# Fitting an antibody to a charged sheet

This site on a DUF2969 domain-containing protein from Enterococcaceae mixes lysines and glutamates with valines and isoleucines, spread across β-strands and their connecting loops. A binder must cover the nonpolar surface while leaving each charge either a polar partner or access to water.

Target sequence: MKKNKPVEVEIKEVNGHDELLIGKKVIGKVAKTADEKFQVETTDGILGVFKSQDDAYEEVLKHWNLNN

Starting antibody Fv: VH: QVQLQQPGAELVMPGASVKLSCKASGYNITDYSIHWVKQRPGEGLEWIGEIIPYTDNTNDNQKFKGKATLTVDKSSSTAYMQLSSLTSEDSAVYYCARETFGPGTGFYPEYWGQGTSVTVSS VL: DIQMTQSPSSLSASLGGKVTITCKASQDVDEYLAWYQHKPGKGPRLLIHYADTLQPGIPSRFSGSGSGRDYSFSISNLEPVDIATYYCLQVLGPQTFGAGTKLELK

Structure prediction before any mutation:
């Protein structure tokens, strides 16, 4: 019986921002804004700004899942 | 197609300020970051910083703090860099560039303007 | 800050030949490294990103490799259109370019 493995996401600090990776592939960027919010950027450009870091990470993953 | 349009040349006086423009077309300027890069005559490329037009946040090279100020006018689709207290060390070509992202490729300056040649007169 | 040491500063090579340019980072950059072509009067052109990934539309005679601190860029089957200055760029930290390599044909 084969197990379903969850997709492992790495978060890496790159030039003061977080990049989210699956394997070697960068799937999005989360940048902290001056007003302490979190901007999300993906292949579709900048998608929005979120109050919490976890919501921003979730938005990157949601965008990737919908397009993969 | 994505284009970044910059004026060809600026002649400015020492001690003055100059505001360099970078007009974006072929995309919505708020969707991607704009980088600025300096090249002195006979020298290499030097990163100044980036501005995120959606939020107006910047990520600046500390070397250029107090020298370069990055802004954007979303209504005219134009990014700006103001250089203050000009000296001969500021004589250079200045490029703007739009960052791009492809799946699994990361974020790199990809679309470049043709550069503005700034000459600080003596 | 991460410093990029690019070698050589200039090259002279024959049409149809091969050249290799190197960049050494002052610390690991984890393949967050790009190669640019720059011709006078034009903006730089992105050739390779993430150390070895060729941009769409760039001929396969351009290649990149490396890891950690040590990166290489090669052009095979040199053409007159390849006369330019070439730069590496690291983007893991605050962005820094190598000093550039000016390529001329003999």
């Amino acid at each position: 019986m084969k197990k379903n493995k969850p997709v492992e996401v790495e978060i890496k600090e790159v030039n003061g921002h977080d990049e989210l990776l699956i394997g070697k592939k960068v799937i999005g960027k989360v940048a902290k804004t001056a007003d302490e919010k979190f901007q999300v950027e993906t292949t579709d450009g900048i998608l929005g700004v979120f109050k919490s870091q976890d919501d921003a990470y979730e938005e990157v993953l949601k965008h990737w899942n919908l397009n993969n | 197609q994505v284009q970044l349009q910059q004026p060809g040349a600026e002649l400015v006086m020492p001690g003055a300020s100059v505001k360099l423009s970078c007009k974006a077309s072929g995309y919505n300027i708020t969707d991607y970051s704009i980088h600025w890069v300096k090249q002195r005559p006979g020298e290499g490329l030097e990163w100044i910083g980036e501005i995120i037009p959606y939020t107006d946040n910047t990520n600046d090279n500390q070397k250029f703090k107090g020298k370069a100020t990055l802004t954007v006018d979303k209504s005219s689709s134009t990014a700006y860099m103001q250089l203050s207290s000009l000296t001969s060390e500021d004589s250079a070509v200045y490029y703007c560039a739009r960052e791009t992202f492809g799946p699994g490729t990361g974020f790199y300056p990809e679309y470049w303007g043709q550069g503005t040649s700034v000459t600080v007169s003596s | 800050d991460i410093q990029m040491t690019q070698s050589p500063s200039s090259l002279s090579a024959s049409l149809g030949g091969k050249v290799t340019i190197t960049c050494k980072a002052s610390q690991d950059v984890d393949e967050y490294l790009a190669w640019y072509q720059h011709k006078p009067g034009k903006g730089p052109r992105l050739l390779i990103h993430y150390a070895d990934t060729l941009q769409p539309g760039i001929p396969s005679r351009f290649s990149g490799s490396g890891s950690g601190r040590d990166y290489s860029f090669s052009i095979s089957n040199l053409e007159p259109v390849d006369i330019a200055t070439y730069y590496c760029l690291q983007v893991l930290g605050p962005q820094t370019f190598g000093a550039g390599t000016k390529l001329e044909l003999k």

All complexes here are modeled, and all binding outcomes are predicted rather than measured. HC and LC mark the antibody's heavy and light chains, and unmarked residues belong to the target. Numbering runs sequentially along each chain. Each trial modifies the current lead, initially the starting Fv.

## CDR-H2 and the CDR3 loops

Trial 1. HC glycine 104 to serine with LC valine 91 to proline: keep or toss?

Result: Toss; predicted binding worsens sharply. HC Gly104 grazes Lys25 and Val26, and LC Val91 grazes Val14 and Asn15, but the variant has no reliable bound arrangement. Both substitutions restrict the backbone, so either might distort its loop.

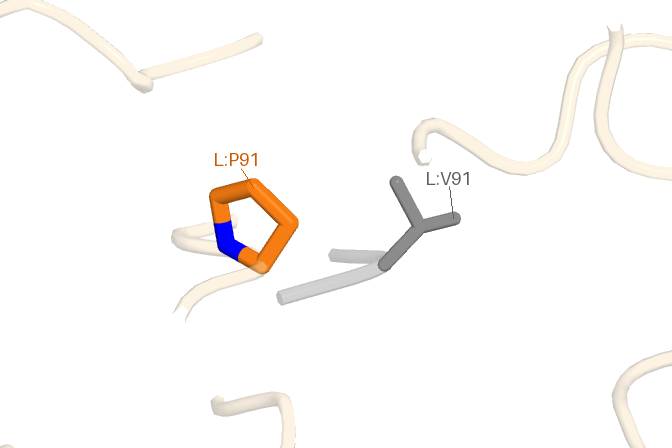
LC valine 91 to proline, old side chain gray and new orange, with no target residue (blue in the close-ups) near enough to draw. Each close-up shows one of several predicted models, with close polar atoms joined by dashes; the text counts only contacts that most of the models share.

Trial 2. Would HC asparagine 57 to valine with LC valine 91 to tryptophan weaken binding?

Result: No, predicted binding is about the same. HC Val57 still rests on Thr33 but cannot hydrogen-bond to Ala34's backbone, and LC Trp91 only skims the target. CDR-H1 also loses contact with Gly45 and Ile46, with no evident net cost.

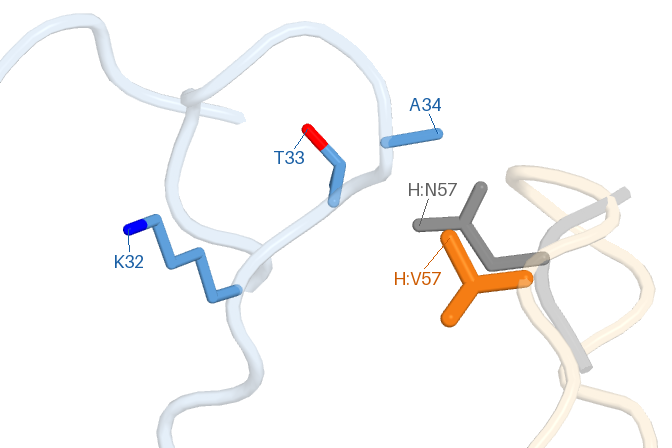
HC asparagine 57 to valine, beside Lys32, Thr33 and Ala34.

Trial 3. Is HC aspartate 31 to histidine with HC phenylalanine 107 to aspartate better, worse or a tie?

Result: Worse, by prediction. Originally, HC Asp31 hydrogen-bonds to Ile46 backbone to backbone, and HC Phe107 covers Val26, Gly28, Lys29 and Glu41. The variant cannot be placed confidently. Trading a ring for a carboxylate near Glu41 is a plausible cause, though neither substitution is tested alone.

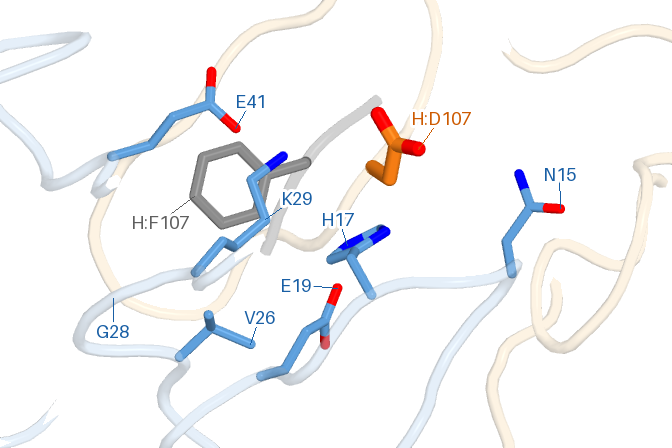
HC phenylalanine 107 to aspartate, with Glu19, Val26, Gly28, Lys29 and Glu41.

Trial 4. Does HC isoleucine 52 to tyrosine help or harm?

Result: It helps predicted binding, and this variant becomes the current lead. In CDR-H2, isoleucine hardly reaches Gln39 and Ile46. Tyrosine packs against Gln39, as HC Thr55 now does too. The longer ring probably fills a gap, with a hydroxyl suited to the polar surroundings.

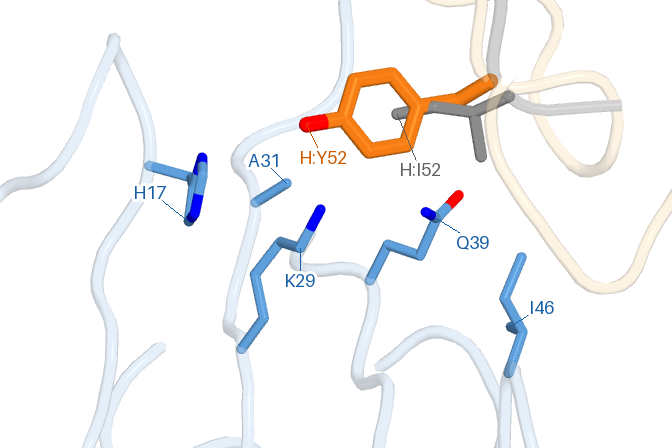
HC isoleucine 52 to tyrosine, near Lys29, Gln39 and Ile46.

Trial 5. What is the verdict on HC phenylalanine 107 to tyrosine: tighter, looser or the same?

Result: The same, as modeled, so phenylalanine stays. The ring remains against Lys29 and Glu41, exchanges Gly28 for Val26, and adds a hydrogen bond to Glu41's backbone. That bond may merely repay the cost of stripping water from the hydroxyl.

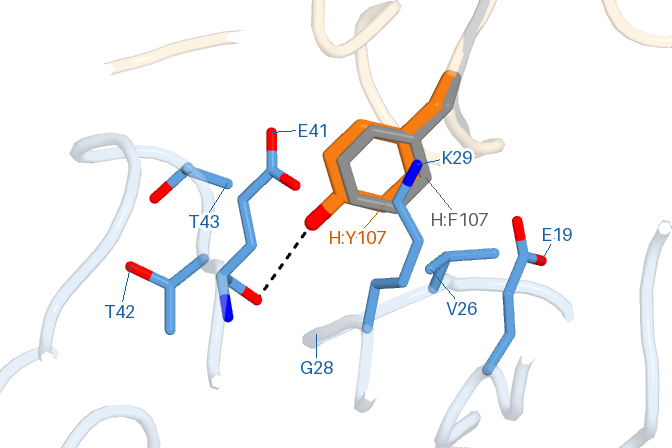
HC phenylalanine 107 to tyrosine, with Val26, Gly28, Lys29 and Glu41.

Trial 6. Would HC tyrosine 54 to methionine with LC aspartate 30 to tryptophan be a gain or a loss?

Result: A large predicted loss. HC Met54 keeps Ile46 and shifts from Val49 to Gly48. LC Trp30 still lies against Lys12 but forfeits the salt bridge. Losing that charge pair is a likely cause, although methionine may contribute.

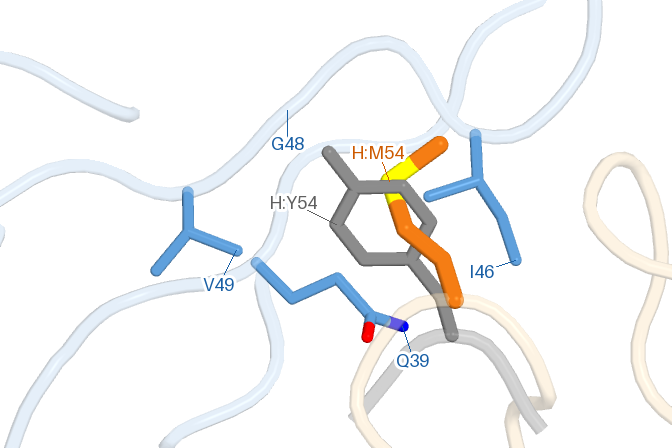
HC tyrosine 54 to methionine, beside Ile46, Gly48 and Val49.

## CDR-H1 and the light-chain face

Trial 7. HC aspartate 31 to glycine: keep or toss?

Result: Either; predicted binding is unaffected, and aspartate stays. In this background, both residues only brush Glu41, Gly45 and Ile46, suggesting that the side chain contributes little.

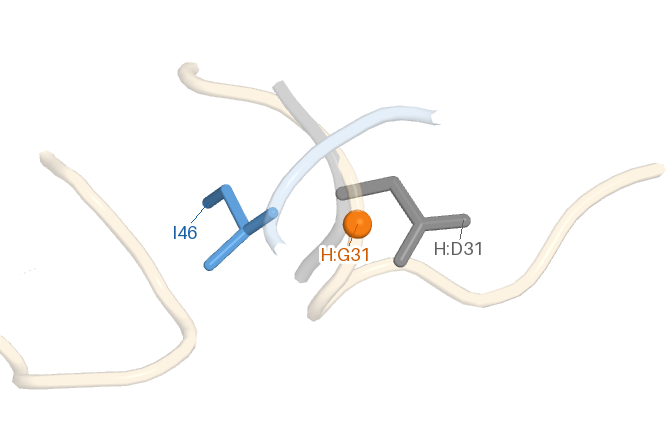
HC aspartate 31 to glycine, next to Ile46.

Trial 8. Would HC tyrosine 32 to isoleucine with LC glutamate 31 to aspartate bind less well than the current lead?

Result: No, it is expected to bind about as well. HC Ile32 gives up packing against Gly45 for a glancing contact with Glu41, while the shorter LC Asp31 loses a faint contact with Lys24. Neither original contact seems essential.

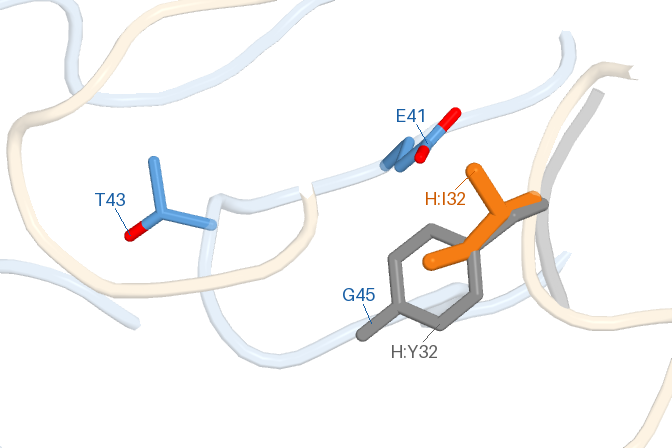
HC tyrosine 32 to isoleucine, near Glu41, Thr43 and Gly45.

Trial 9. Which tag fits HC glycine 104 to phenylalanine with LC valine 91 to methionine: better, worse or tie?

Result: A computed tie. HC Phe104 loses glycine's backbone hydrogen bond with Val26 but leans on Lys24, perhaps an even exchange. LC Met91, like valine, scarcely meets Val14 and Asn15.

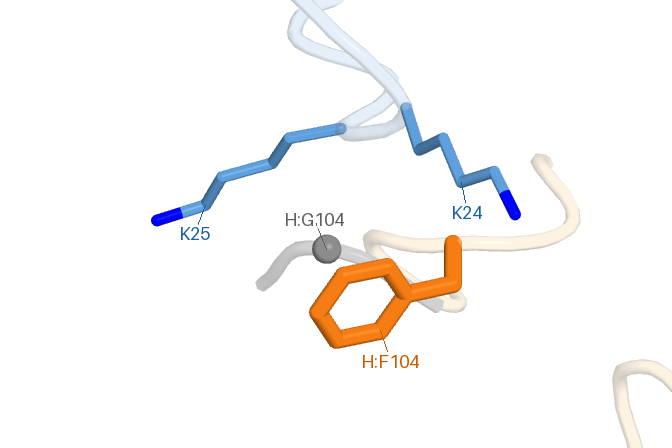
HC glycine 104 to phenylalanine near Lys24 and Lys25, with the old binder overlaid on the new pose.

Trial 10. Does HC tyrosine 52 to isoleucine with LC tyrosine 32 to lysine help or harm?

Result: It greatly harms predicted binding, and no dependable complex emerges. The pair removes both the HC ring on Gln39 and the LC ring that spans Lys12, Val14 and Glu19 and hydrogen-bonds to that glutamate. Reversing trial 4 presumably costs something, and placing lysine beside Lys12 may add repulsion.

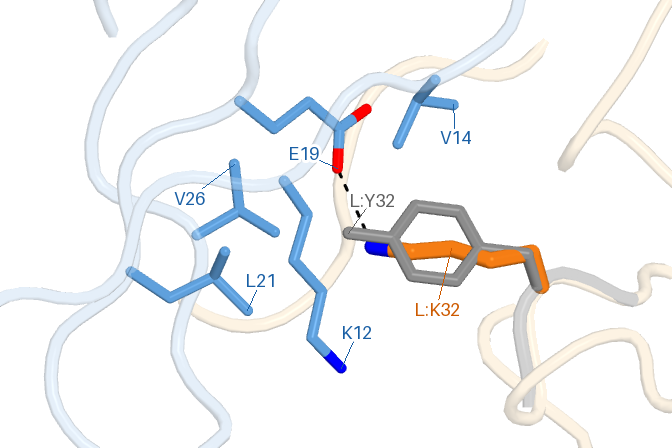
LC tyrosine 32 to lysine, with Lys12, Val14 and Glu19.

Trial 11. Is binding tighter, looser or the same with LC leucine 92 to alanine?

Result: Much looser, by prediction. The backbone hydrogen bond with Asn15 survives, so the contacts do not explain the drop. Leucine, which lies against Val14 in the starting complex, may shield that surface or brace CDR-L3.

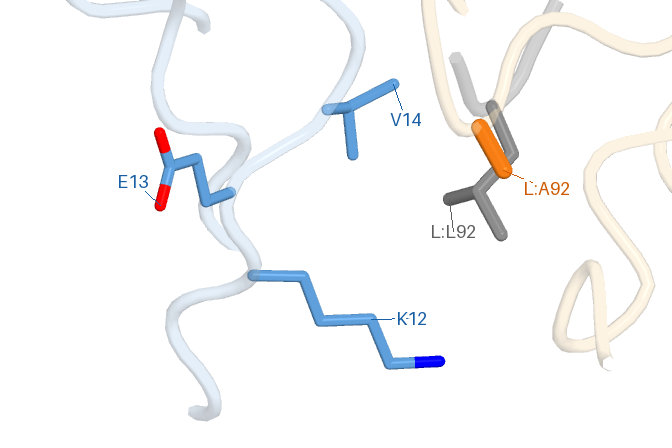
LC leucine 92 to alanine, beside Lys12, Glu13 and Val14.

Trial 12. Is HC glycine 104 to glutamine with LC leucine 92 to serine a gain or a loss?

Result: A large computed loss. HC Gln104 drops the Val26 backbone bond and merely grazes Lys25, while LC Ser92 keeps its bond with Asn15. Salt bridges from LC Glu31 and LC Asp52 to Lys24 appear, as does a hydrogen bond from LC Gly93 to Asn15, without rescuing the design. Given trial 11, removing leucine could suffice to explain this.

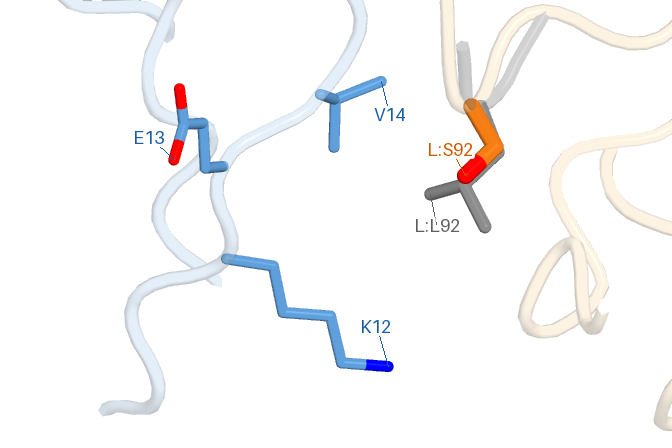
LC leucine 92 to serine, beside Lys12, Glu13 and Val14.

Trial 13. LC tyrosine 32 to glycine with LC tyrosine 50 to isoleucine: keep or toss?

Result: Toss; modeled binding is far worse, and the variant's placement is uncertain. The rings covering Lys12, Val14, Glu19 and Lys24 are gone. Together with trial 10, this implicates LC Tyr32 without isolating it.

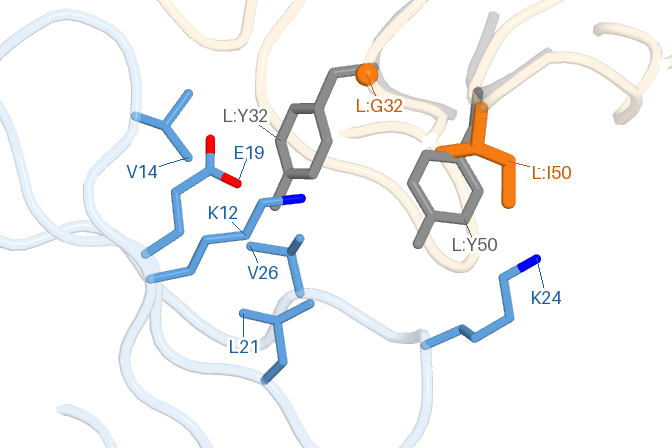
LC tyrosine 32 to glycine and LC tyrosine 50 to isoleucine, with Lys12, Val14, Glu19 and Lys24.

## The heavy-chain loops and CDR-L3

Trial 14. Would HC tyrosine 54 to leucine with LC glutamine 95 to methionine weaken binding?

Result: No, predicted binding improves, and both substitutions join the current lead. HC Leu54 keeps Ile46 and trades Val49 for Gly48, while LC Met95, like glutamine, just brushes Asn15. Leucine may fit nonpolar Ile46 well, but HC Met54 has the same partners in trial 6, so the contacts cannot assign credit.

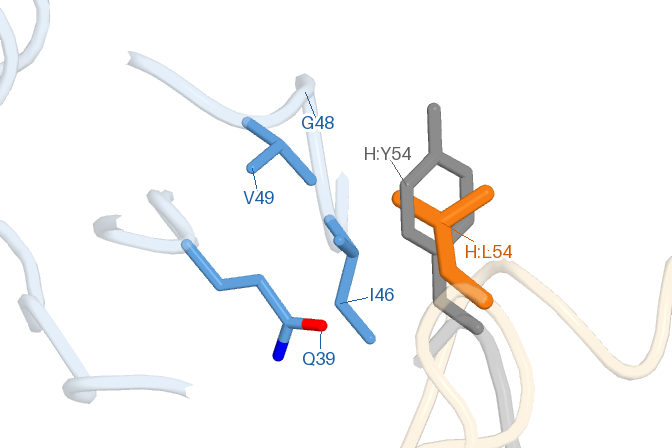
HC tyrosine 54 to leucine, beside Ile46, Gly48 and Val49.

Trial 15. Is HC tyrosine 32 to threonine with HC glycine 102 to phenylalanine better, worse or a tie?

Result: Better, as computed, and both are carried forward. HC Thr32 replaces packing against Gly45 with a hydrogen bond to Glu41. HC Phe102, like glycine, makes no persistent target contact, yet HC Phe101 now reaches Gly28 and HC Phe107 reaches Glu19. CDR-H3 may have settled into a more complementary shape.

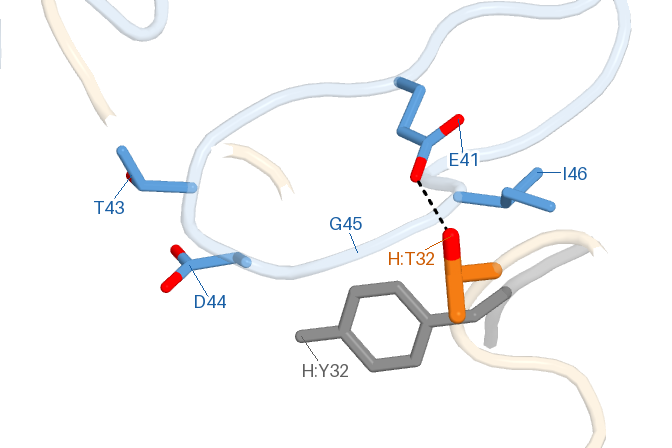
HC tyrosine 32 to threonine, near Glu41, Thr43 and Gly45.

Trial 16. Does HC threonine 32 to tyrosine help or harm?

Result: Neither, by prediction, so threonine stays. The Glu41 hydrogen bond gives way to Gly45 packing again. This points to HC Phe102, presumably acting indirectly, as the main source of the preceding gain.

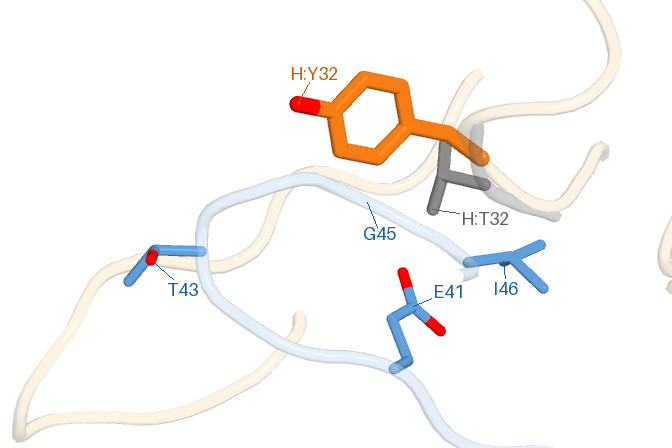
HC threonine 32 to tyrosine, near Glu41, Gly45 and Ile46.

Trial 17. What is the verdict on HC glycine 104 to tyrosine with HC phenylalanine 107 to leucine: tighter, looser or the same?

Result: Far looser, as modeled. HC Leu107 retains Lys29 but loses Glu19, Gly28 and Glu41. HC Tyr104 loses the Val26 backbone bond, and HC Phe101 leaves Ile27. Since trial 9 tolerates a ring at HC position 104, leucine's reduced coverage is the likelier cause.

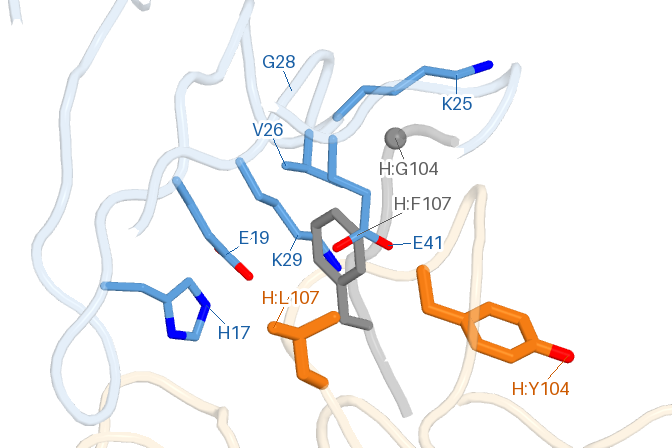
HC phenylalanine 107 to leucine and HC glycine 104 to tyrosine, with Glu19, Val26, Gly28, Lys29 and Glu41.

Trial 18. Would HC glycine 104 to aspartate with LC glycine 93 to serine be a gain or a loss?

Result: Neither is predicted, and the current lead stands. HC Asp104 preserves the Val26 backbone bond and rests against Lys25 without forming a salt bridge. LC Ser93, like glycine, only skims Asn15.

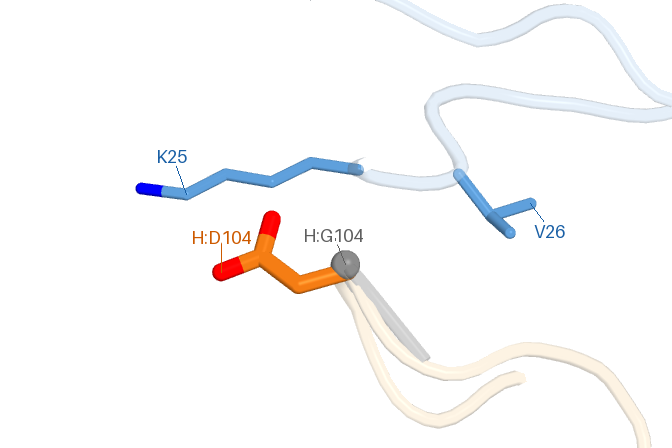
HC glycine 104 to aspartate, beside Lys25 and Val26.

## The whole interface

The best design comes from trial 15. It carries HC Thr32, HC Tyr52, HC Leu54, HC Phe102 and LC Met95, and is predicted to bind far better than the start, with a confidently modeled interface.

Final sequence: VH: QVQLQQPGAELVMPGASVKLSCKASGYNITDTSIHWVKQRPGEGLEWIGEIYPLTDNTNDNQKFKGKATLTVDKSSSTAYMQLSSLTSEDSAVYYCARETFFPGTGFYPEYWGQGTSVTVSS VL: DIQMTQSPSSLSASLGGKVTITCKASQDVDEYLAWYQHKPGKGPRLLIHYADTLQPGIPSRFSGSGSGRDYSFSISNLEPVDIATYYCLQVLGPMTFGAGTKLELK

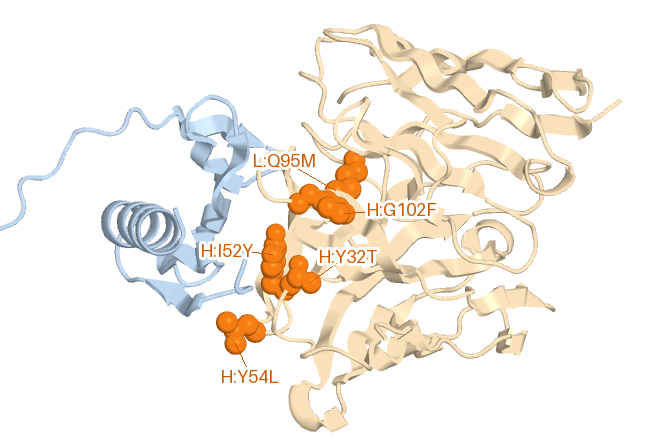
The final complex, target pale blue and binder pale orange, with side chains that differ from the start as orange spheres.

The predictions favor aromatic coverage of the strands: HC Tyr52 against Gln39, also hydrogen-bonding to Lys29 in the final complex; phenylalanine or tyrosine at HC position 107; and probably LC Tyr32 across Lys12, Val14 and Glu19. They also favor LC Leu92 and, apparently for loop shape, HC Phe102. HC Leu54 and LC Met95 are supported only as a pair. HC Phe101 packs broadly and HC Glu99 pairs with Lys29, but neither is varied.

HC positions 31 and 32 tolerate change, as HC position 104 sometimes does, and extra hydrogen bonds alone promise little. The predictions argue against shrinking LC Leu92 and, less directly, against removing the rings of HC Phe107 or LC Tyr32, losing the charge of LC Asp30 beside Lys12, or placing proline at LC position 91.